The target was a metallophosphoesterase family protein from an unclassified Akkermansia.

Target sequence: MLIAAISDIHDHTVNLALILEEIRESNCSRIVCMGDICEPSTLHELIESTRGIPVDIAYGNNDEAYGLQMVASKAAHITLQGSVGKLTSDNFKLAFTHYPHHAGKLAASGMYDAVLYGHDHRAAVSRIGSCILANPGEVVGNRSGKSSYGILDTEAKTFTIHPLTFHP

Starting nanobody, numbered sequentially along the chain: QVQLVESGGGLVQAGGSLRLSCAASRSISSFDSMGWYRQAPGKQRELVADIIGEDTLLYADSVKGRFTIARDNAKNTAYLQMNSLKPEDTAVYYCNADRYRRGFSDLWGQGTQVTVSS

Folding the sequences together gives this model.
């Protein structure tokens, strides 16, 4: 299974739209988001651009839960998972959360095959034991200078960073 | 300055039970995670149990099925129920908590001794 990963959107709907178009052209069957969306209007854009694909979301530090819950309640393919999101697919156990500190605890626990995080806006791939510990980078692109997303392959047990390339 | 205060340690025979508690020394915003770590003499500190966020539970393999972590969010307090205690559970048990969403560093308790006699 291929799972697309995004984080730290920070209301950059232009970059979000470009990334979601690349994801639609992929064979990803799910999307996970590690938070910092931030506004309910940005979640609305995410919902409209992802119809037909399940999206699971963990909250970031800049997310307002009530506003996001109201928008998400109208969309069946969106699941707000709270502080820590979890998915199991073909015996592959995935956790995702916004904060690197909590992601480190989850990865070290031995309970998960992959843990995805955000917050620091730095794309990274590492491992603790056999557990993948990865950040897809930021959608907003203004902290690192690059907008990116990731693809988790649960069969190959790999996580690949995909920088957004600007196309004229 | 906020401190974590552990209680409930002591001496118990193998097969017995103890209940540890951990709370902040004064009223503060809710912790994002609360948990327990232990250190036996000559060993490194190791995870025992942790709650991250609303309901994410972590347990060391050595305590699964014997120990149960819970928290009371209204009291900002964590509890560790330790059943079927073994001599190898003998250690100093440290409470750990964070408010990382608010940008604060981890807090650690001073530790409470648990001694399990055979």
């Amino acid at each position: 299974m291929l799972i697309a990963a995004i984080s730290d959107i920070h209301d950059h709907t232009v970059n979000l739209a470009l990334i979601l178009e690349e994801i639609r052209e992929s064979n990803c069957s799910r999307i996970v988001c590690m938070g910092d969306i931030c506004e309910p209007s940005t979640l609305h854009e995410l919902i409209e651009s992802t119809r037909g694909i399940p999206v699971d979301i963990a909250y970031g530090n800049n997310d307002e839960a009530y506003g996001l819950q109201m928008v998400a309640s109208k969309a069946a393919h969106i699941t707000l998972q709270g502080s820590v999101g979890k998915l199991t697919s073909d015996n592959f156990k995935l956790a995702f959360t916004h904060y690197p500190h909590h992601a480190g605890k989850l990865a070290a626990s031995g309970m998960y095959d992959a843990v995805l995080y955000g917050h620091d806006h730095r794309a990274a791939v590492s491992r603790i034991g056999s557990c993948i510990l990865a950040n897809p980078g930021e959608v907003v692109g203004n902290r690192s200078g690059k907008s990116s997303y990731g693809i988790l392959d649960t069969e190959a047990k790999t996580f690949t960073i995909h920088p957004l390339t600007f196309h004229p | 300055q906020v401190q974590l205060v552990e209680s409930g340690g002591g001496l118990v025979q193998a097969g017995g039970s103890l209940r540890l508690s951990c709370a902040a020394s004064r009223s503060i915003s809710s912790f994002d995670s609360m948990g327990w770590y232990r250190q036996a003499p000559g060993k490194q500190r190791e995870l025992v149990a942790d709650i991250i966020g609303e309901d994410t539970l972590l347990y060391a393999d050595s305590v699964k099925g014997r120990f149960t972590i819970a928290r009371d969010n209204a009291k900002n307090t964590a509890y560790l129920q330790m059943n079927s205690l073994k001599p190898e559970d003998t250690a100093v048990y440290y409470c750990n908590a964070d408010r990382y969403r608010r940008g604060f560093s981890d807090l650690w308790g001073q530790g409470t001794q648990v001694t399990v006699s055979s």

All structures and outcomes described here were predicted by computation, and none was checked by experiment.

## Trial 1: positions 32 and 56

Swapping the binder's aspartate 32 to serine and threonine 56 to leucine made predicted binding much weaker than in the starting design, which remained the current lead. Asp32 had only grazed target His102, whereas Thr56 had rested against target Val84 and Lys86 and hydrogen-bonded to the lysine. Leucine has no hydroxyl to make that bond, a possible cause, but the variant could not be placed reliably and the swaps were not separated.

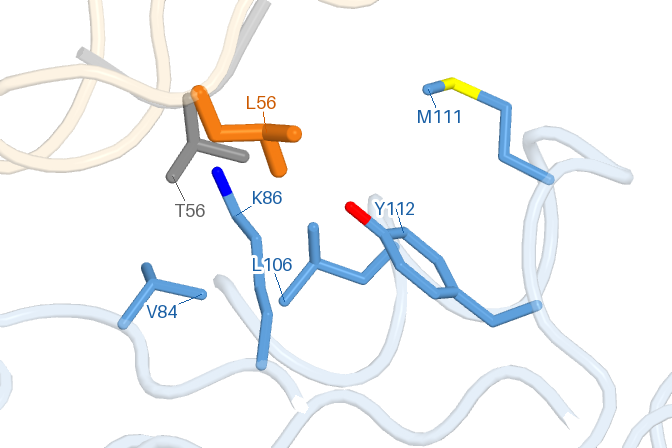
Threonine 56 to leucine, overlaid on the earlier design's pose, with the old side chain gray, the new one orange and target Val84, Lys86, Leu106, Met111 and Tyr112 blue. Throughout, dashed lines are the polar contacts of just the one model drawn; the text follows the consensus of the predictions, so the two can differ.

## Trial 2: position 101

Changing arginine 101 to alanine in CDR3 left the score essentially level, and the swap was not kept. Both side chains lay against target Tyr99, suggesting that the arginine's length and charge contributed little.

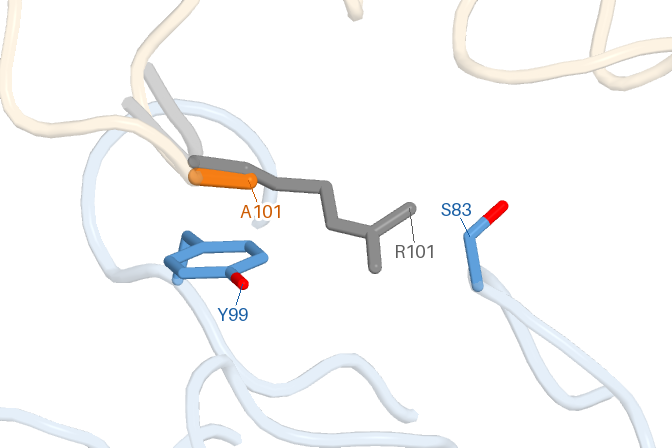
Arginine 101 to alanine, with target Ser83 and Tyr99.

## Trial 3: positions 32 and 98

With aspartate 32 to serine and aspartate 98 to asparagine, predicted binding was about the same, so the current lead stood. Binder Ser32 now touched and hydrogen-bonded to target His102. Binder Asp98 had formed a hydrogen bond to His102 and a salt bridge to target Lys105; Asn98 instead hydrogen-bonded to target His101 and Lys105. Gains and losses may have cancelled, but the salt bridge appeared dispensable in this pairing.

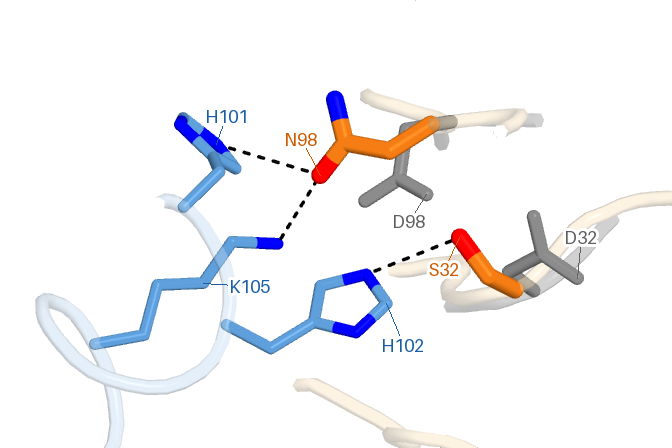
Aspartate 98 to asparagine and aspartate 32 to serine, with target His101, His102 and Lys105.

## Trial 4: positions 52 and 56

Isoleucine 52 to leucine, together with threonine 56 to serine, weakened the modelled interaction and was discarded. In CDR2, Leu52 retained the isoleucine's contacts with target His102, Lys105 and Leu106, while Ser56 kept target Val84 but lost Lys86. Binder Asn96 and Asp106 also lost their hydrogen bonds to the target. Threonine's methyl group may help position its hydroxyl, although either swap could have been responsible.

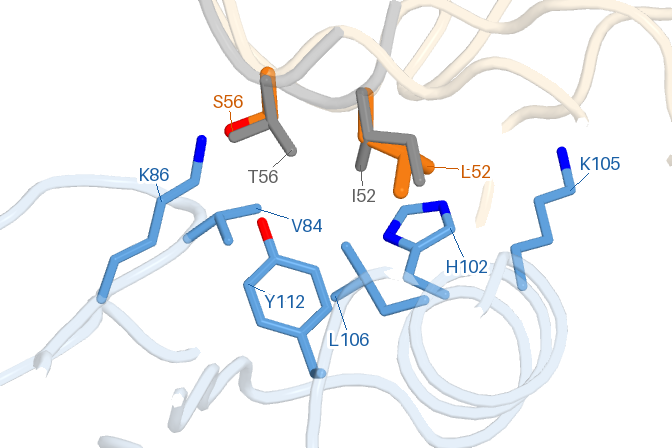
Isoleucine 52 to leucine and threonine 56 to serine, with target Val84, Lys86, His102, Lys105, Leu106 and Tyr112.

## Trial 5: positions 33 and 98

The variant carrying serine 33 to leucine and aspartate 98 to threonine was far inferior by the score and was dropped. Both original binder residues had made polar contacts with target Lys105. Leucine cannot hydrogen-bond through its side chain and threonine lacks a charge, so the lysine may have been left short of partners, though no dependable structure emerged to show this.

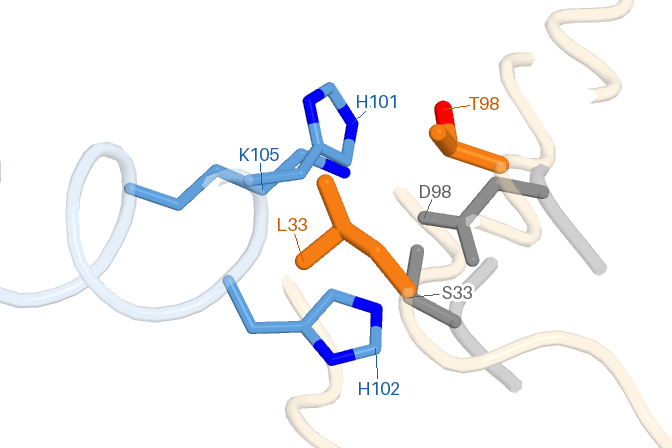
Aspartate 98 to threonine and serine 33 to leucine, overlaid on the earlier pose, with target His101, His102 and Lys105.

## Trial 6: position 33

Predicted binding was weaker after serine 33 to tyrosine, which was not retained. The tyrosine preserved the hydrogen bond to target Lys105 and added packing against that residue and target His102. However, binder Asp98 lost its salt bridge to Lys105, and binder Asn96 its hydrogen bond. The large ring probably disturbed its neighbours more than its own contacts could repay.

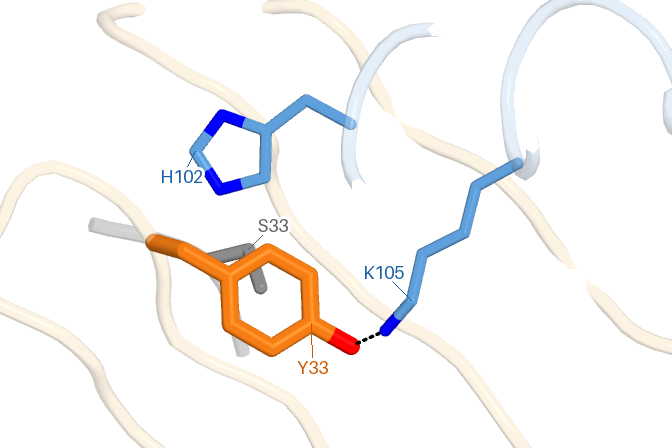
Serine 33 to tyrosine, with target His102 and Lys105.

## Trial 7: position 100

Swapping tyrosine 100 to arginine greatly weakened the modelled interaction, leaving the current lead in place. Binder Tyr100 had lain against target Tyr99 and His101, and the variant had no trustworthy binding position. A flexible, charged side chain was presumably a poor substitute for a flat ring among these aromatic residues.

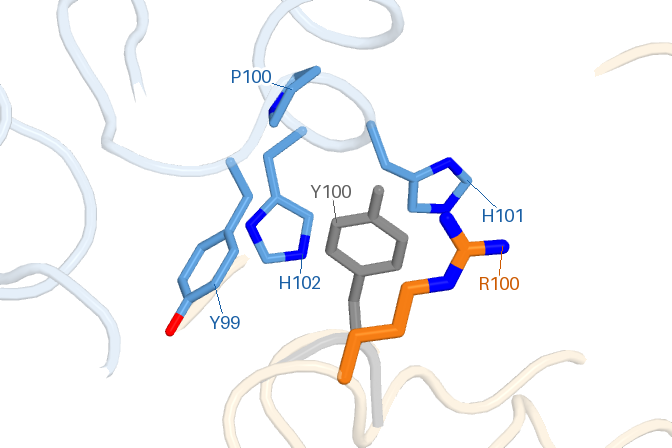
Tyrosine 100 to arginine, with target Tyr99, Pro100, His101 and His102.

## Trial 8: positions 52 and 101

Isoleucine 52 to glutamate and arginine 101 to isoleucine together gave much weaker predicted binding and were set aside. The model could not settle on a complex. Binder Ile52 had sat against target His102, Lys105 and Leu106, where burying a carboxylate could be costly. Since binder position 101 had tolerated alanine, the glutamate was the likelier cause, though it was not tried alone.

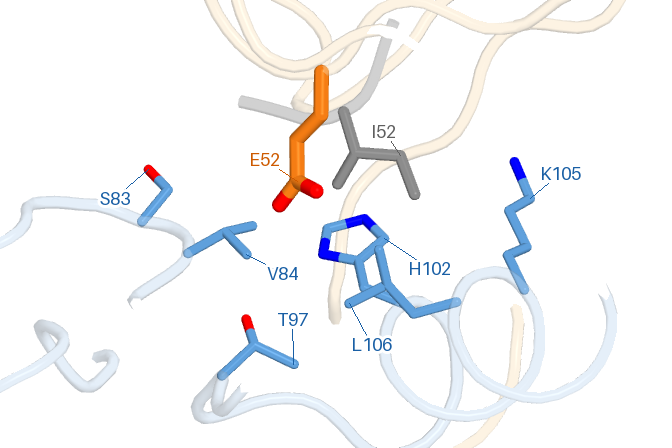
Isoleucine 52 to glutamate, overlaid on the earlier pose, with target Ser83, Val84, Thr97, His102, Lys105 and Leu106.

## Trial 9: positions 58 and 98

Combining leucine 58 to phenylalanine with aspartate 98 to proline produced a far inferior design by the score, and neither swap was kept. Binder Leu58 had contacted target Lys105, Ser109 and Met111. A ring might have crowded that surface, while proline removed the polar group at binder position 98 and could have distorted CDR3. The uncertain pose left both explanations open.

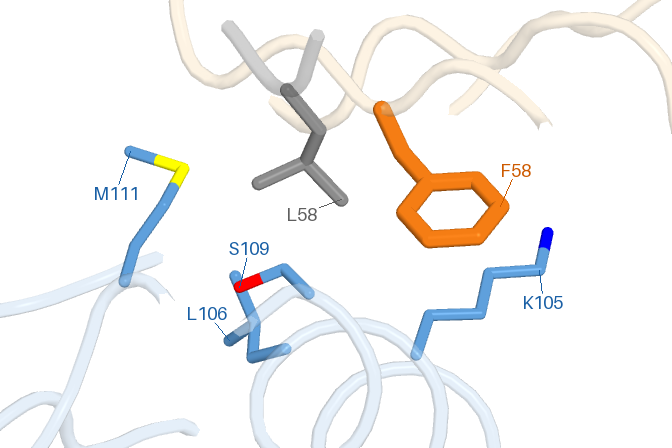
Leucine 58 to phenylalanine, with target Lys105, Leu106, Ser109 and Met111.

## Trial 10: position 32

Aspartate 32 to leucine made the modelled interaction stronger, and this variant became the current lead. Where the aspartate had only brushed target His102, the leucine nestled against both His102 and target Tyr99. Binder Ile52 also reached target Val84, and binder Leu58 traded target Ser109 for Leu106. Binder Ser33 and Asn96 lost their hydrogen bonds to target Lys105, which suggests that covering the two rings with a nonpolar side chain was worth more than those bonds.

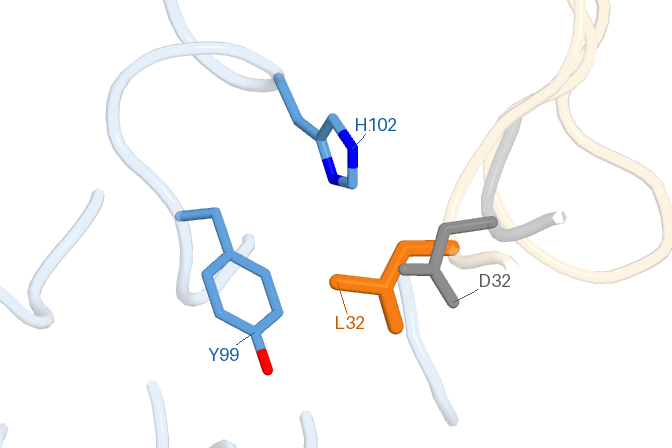
Aspartate 32 to leucine, with target Tyr99 and His102.

## Trial 11: positions 33 and 56

Predicted binding became much weaker with serine 33 to glycine and threonine 56 to glycine, so both were rejected. In the current lead, Ser33 touched target His102, and Thr56 engaged target Val84 and Lys86. The variant yielded no reliable complex, plausibly because glycine removed these side chains and loosened both loops.

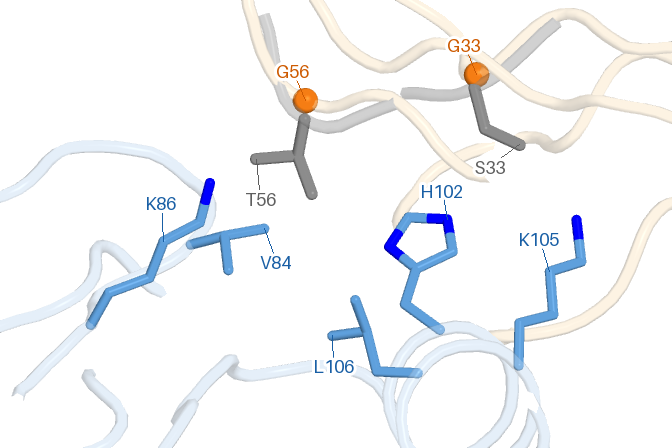
Threonine 56 to glycine and serine 33 to glycine, overlaid on the earlier pose, with target Val84, Lys86, His102, Lys105 and Leu106.

## Trial 12: positions 52 and 53

Isoleucine 52 to glutamine, paired with glycine 53 to alanine, was far inferior by the score and went no further. Binder Ile52 had bridged target Val84, His102, Lys105 and Leu106, while binder Gly53 only skimmed target Ser83. Glutamine may have been too polar for that patch, or alanine may have strained the loop; the complex was too uncertain to tell.

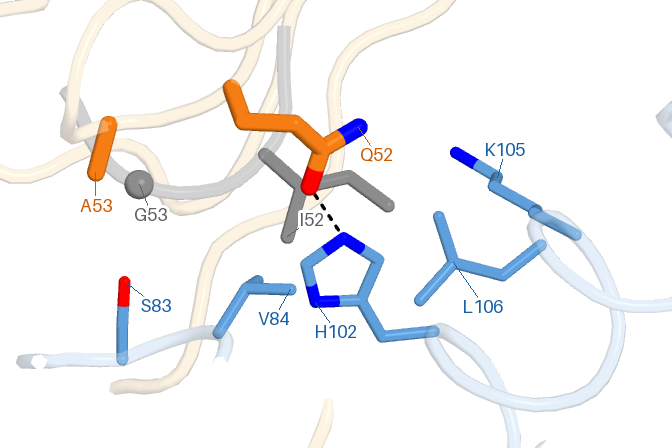
Isoleucine 52 to glutamine and glycine 53 to alanine, with target Ser83, Val84, His102, Lys105 and Leu106.

## Trial 13: positions 57 and 105

Leucine 57 to isoleucine and serine 105 to valine gave stronger predicted binding, and both passed into the current lead. Their own contacts did not explain this: binder position 57 remained marginal to target Met111, and binder position 105 had no persistent contact. Elsewhere, binder Glu54 gained a hydrogen bond to the backbone of target Ser83, and binder Asp98 gained a salt bridge to target Lys105 while leaving target His101. The beta-branched replacements may have acted indirectly by steadying the binder.

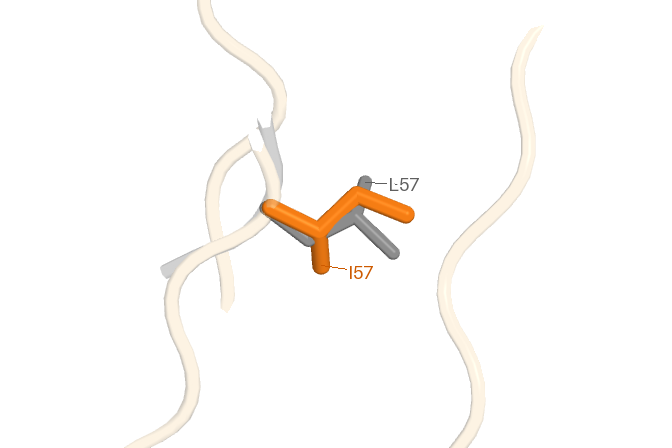
Leucine 57 to isoleucine, with no target residue near enough to be drawn.

## Trial 14: positions 58 and 106

With leucine 58 to isoleucine and aspartate 106 to glutamate, the design was superior by the score and took over as the current lead. Binder Ile58 kept the leucine's contacts with target Lys105, Leu106 and Ser109. Binder Glu106 hydrogen-bonded to target His101, which the shorter aspartate had scarcely reached in the preceding lead. Binder Tyr100 gained a hydrogen bond to target Asn61, while Asp98 lost its salt bridge. Glutamate's extra reach was a plausible benefit, but neither swap was isolated.

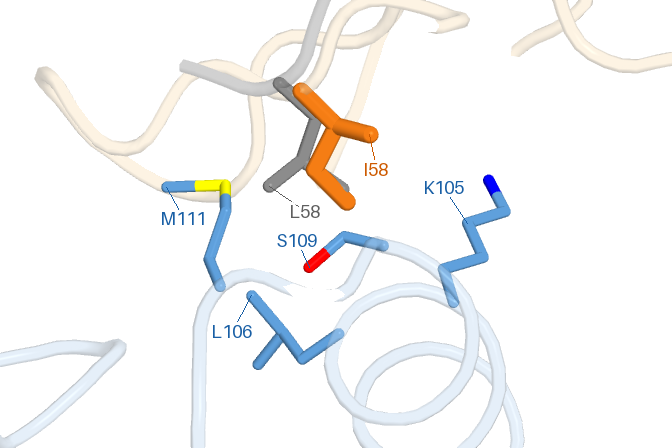
Leucine 58 to isoleucine, with target Lys105, Leu106, Ser109 and Met111.

## Trial 15: positions 31 and 103

The modelled interaction was largely unchanged by phenylalanine 31 to leucine and glycine 103 to aspartate, and neither was adopted. Consistent with this, neither binder position made lasting contact with the target before or after.

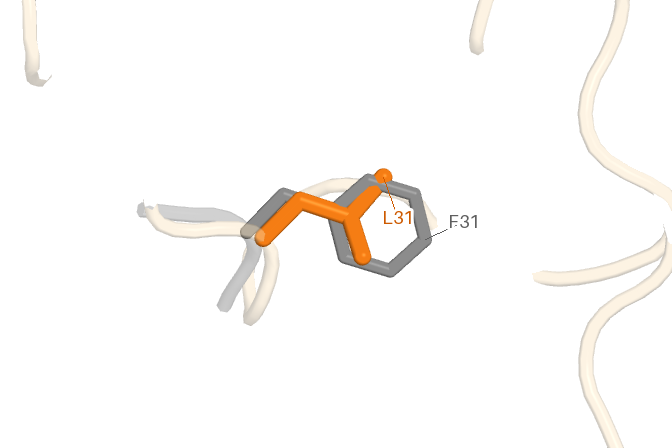
Phenylalanine 31 to leucine, with no target residue within drawing range.

## Trial 16: position 100

Tyrosine 100 to threonine left predicted binding much weaker and was discarded. The binder's tyrosine had spanned target Asn61, Tyr99 and His119, hydrogen-bonding to Asn61. Threonine touched and hydrogen-bonded to Tyr99 alone, and binder Phe104 lost its contact with that residue. Together with the arginine result, this pointed to a need for the ring's size and shape.

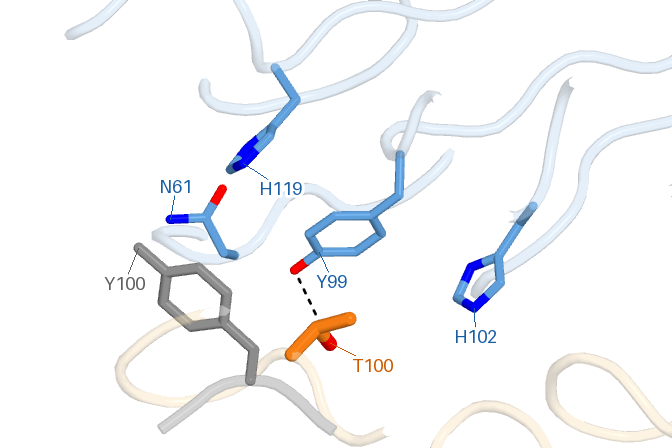
Tyrosine 100 to threonine, with target Asn61, Tyr99, His102 and His119.

## Trial 17: position 98

After aspartate 98 to leucine, the modelled interaction was far weaker, and the current lead was retained. Leucine pressed against target His101 and His102 but could not keep the aspartate's hydrogen bond to His102, and binder Glu106 lost its bond to His101. Given the earlier tolerance of asparagine, a suitably shaped polar group probably mattered more here than charge.

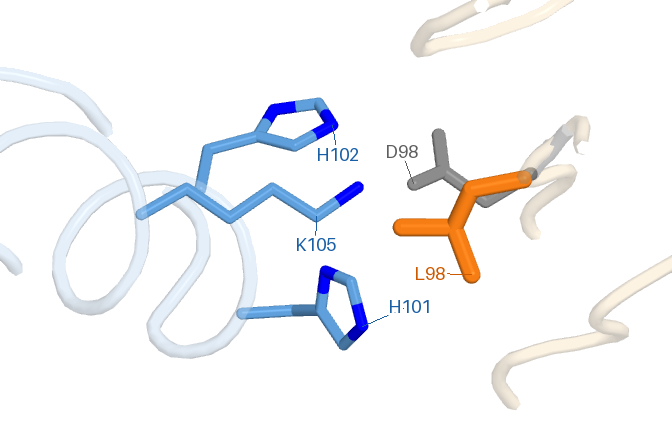
Aspartate 98 to leucine, with target His101, His102 and Lys105.

## Trial 18: positions 53 and 98

Glycine 53 to asparagine with aspartate 98 to glutamine proved far inferior by the score and was not carried forward. No credible pose was obtained. Glutamine may have been too long to reproduce the aspartate's bond to target His102, or the binder's loop near target Ser83 may have required glycine.

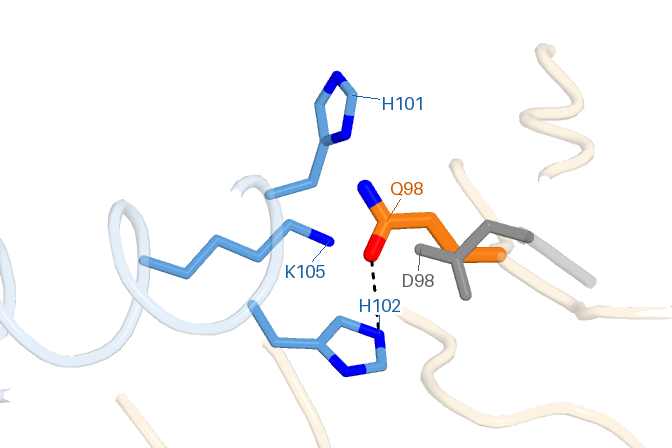
Aspartate 98 to glutamine, with target His101, His102 and Lys105.

## The final design and the target's preferences

The best design was that of trial 14, which differed from the start by Leu32, Ile57, Ile58, Val105 and Glu106. It was far superior to the starting design by the score, and its interface was predicted with confidence.

Final sequence: QVQLVESGGGLVQAGGSLRLSCAASRSISSFLSMGWYRQAPGKQRELVADIIGEDTIIYADSVKGRFTIARDNAKNTAYLQMNSLKPEDTAVYYCNADRYRRGFVELWGQGTQVTVSS

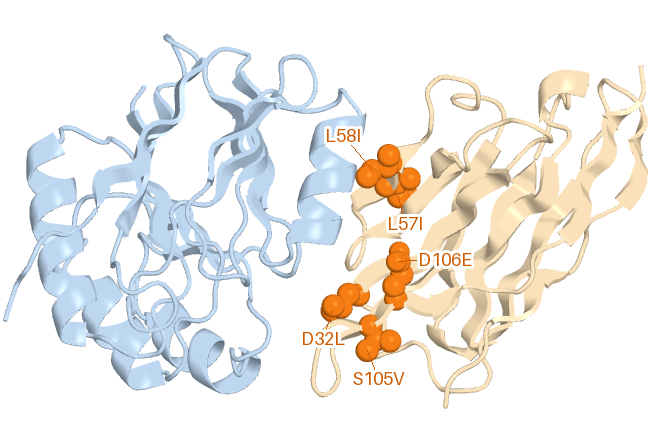
The final complex, with the target pale blue, the binder pale orange and side chains that differ from the start as orange spheres.

The predictions favored nonpolar and aromatic cover for the target's rings: binder Leu32 against Tyr99 and His102, binder Tyr100 against Asn61, Tyr99 and His119, and binder Phe104 against Tyr99 and His101. Branched aliphatic residues at binder positions 52 and 58 lined the target helix around Lys105 and Leu106. Polar contacts completed the interface, with binder Asp50 paired to target Lys105, Thr56 to Lys86, Asp98 to His102 and Glu106 to His101. Binder Asp50 and Phe104 were never varied, so their importance was inferred from contacts alone.

The predictions also favored keeping binder position 33 small, position 98 short and polar, and tyrosine at position 100; the single swaps that departed from these all weakened predicted binding. Polar residues at binder position 52 and replacements for Gly53 or Thr56 also appeared best avoided, though that evidence came only from paired swaps.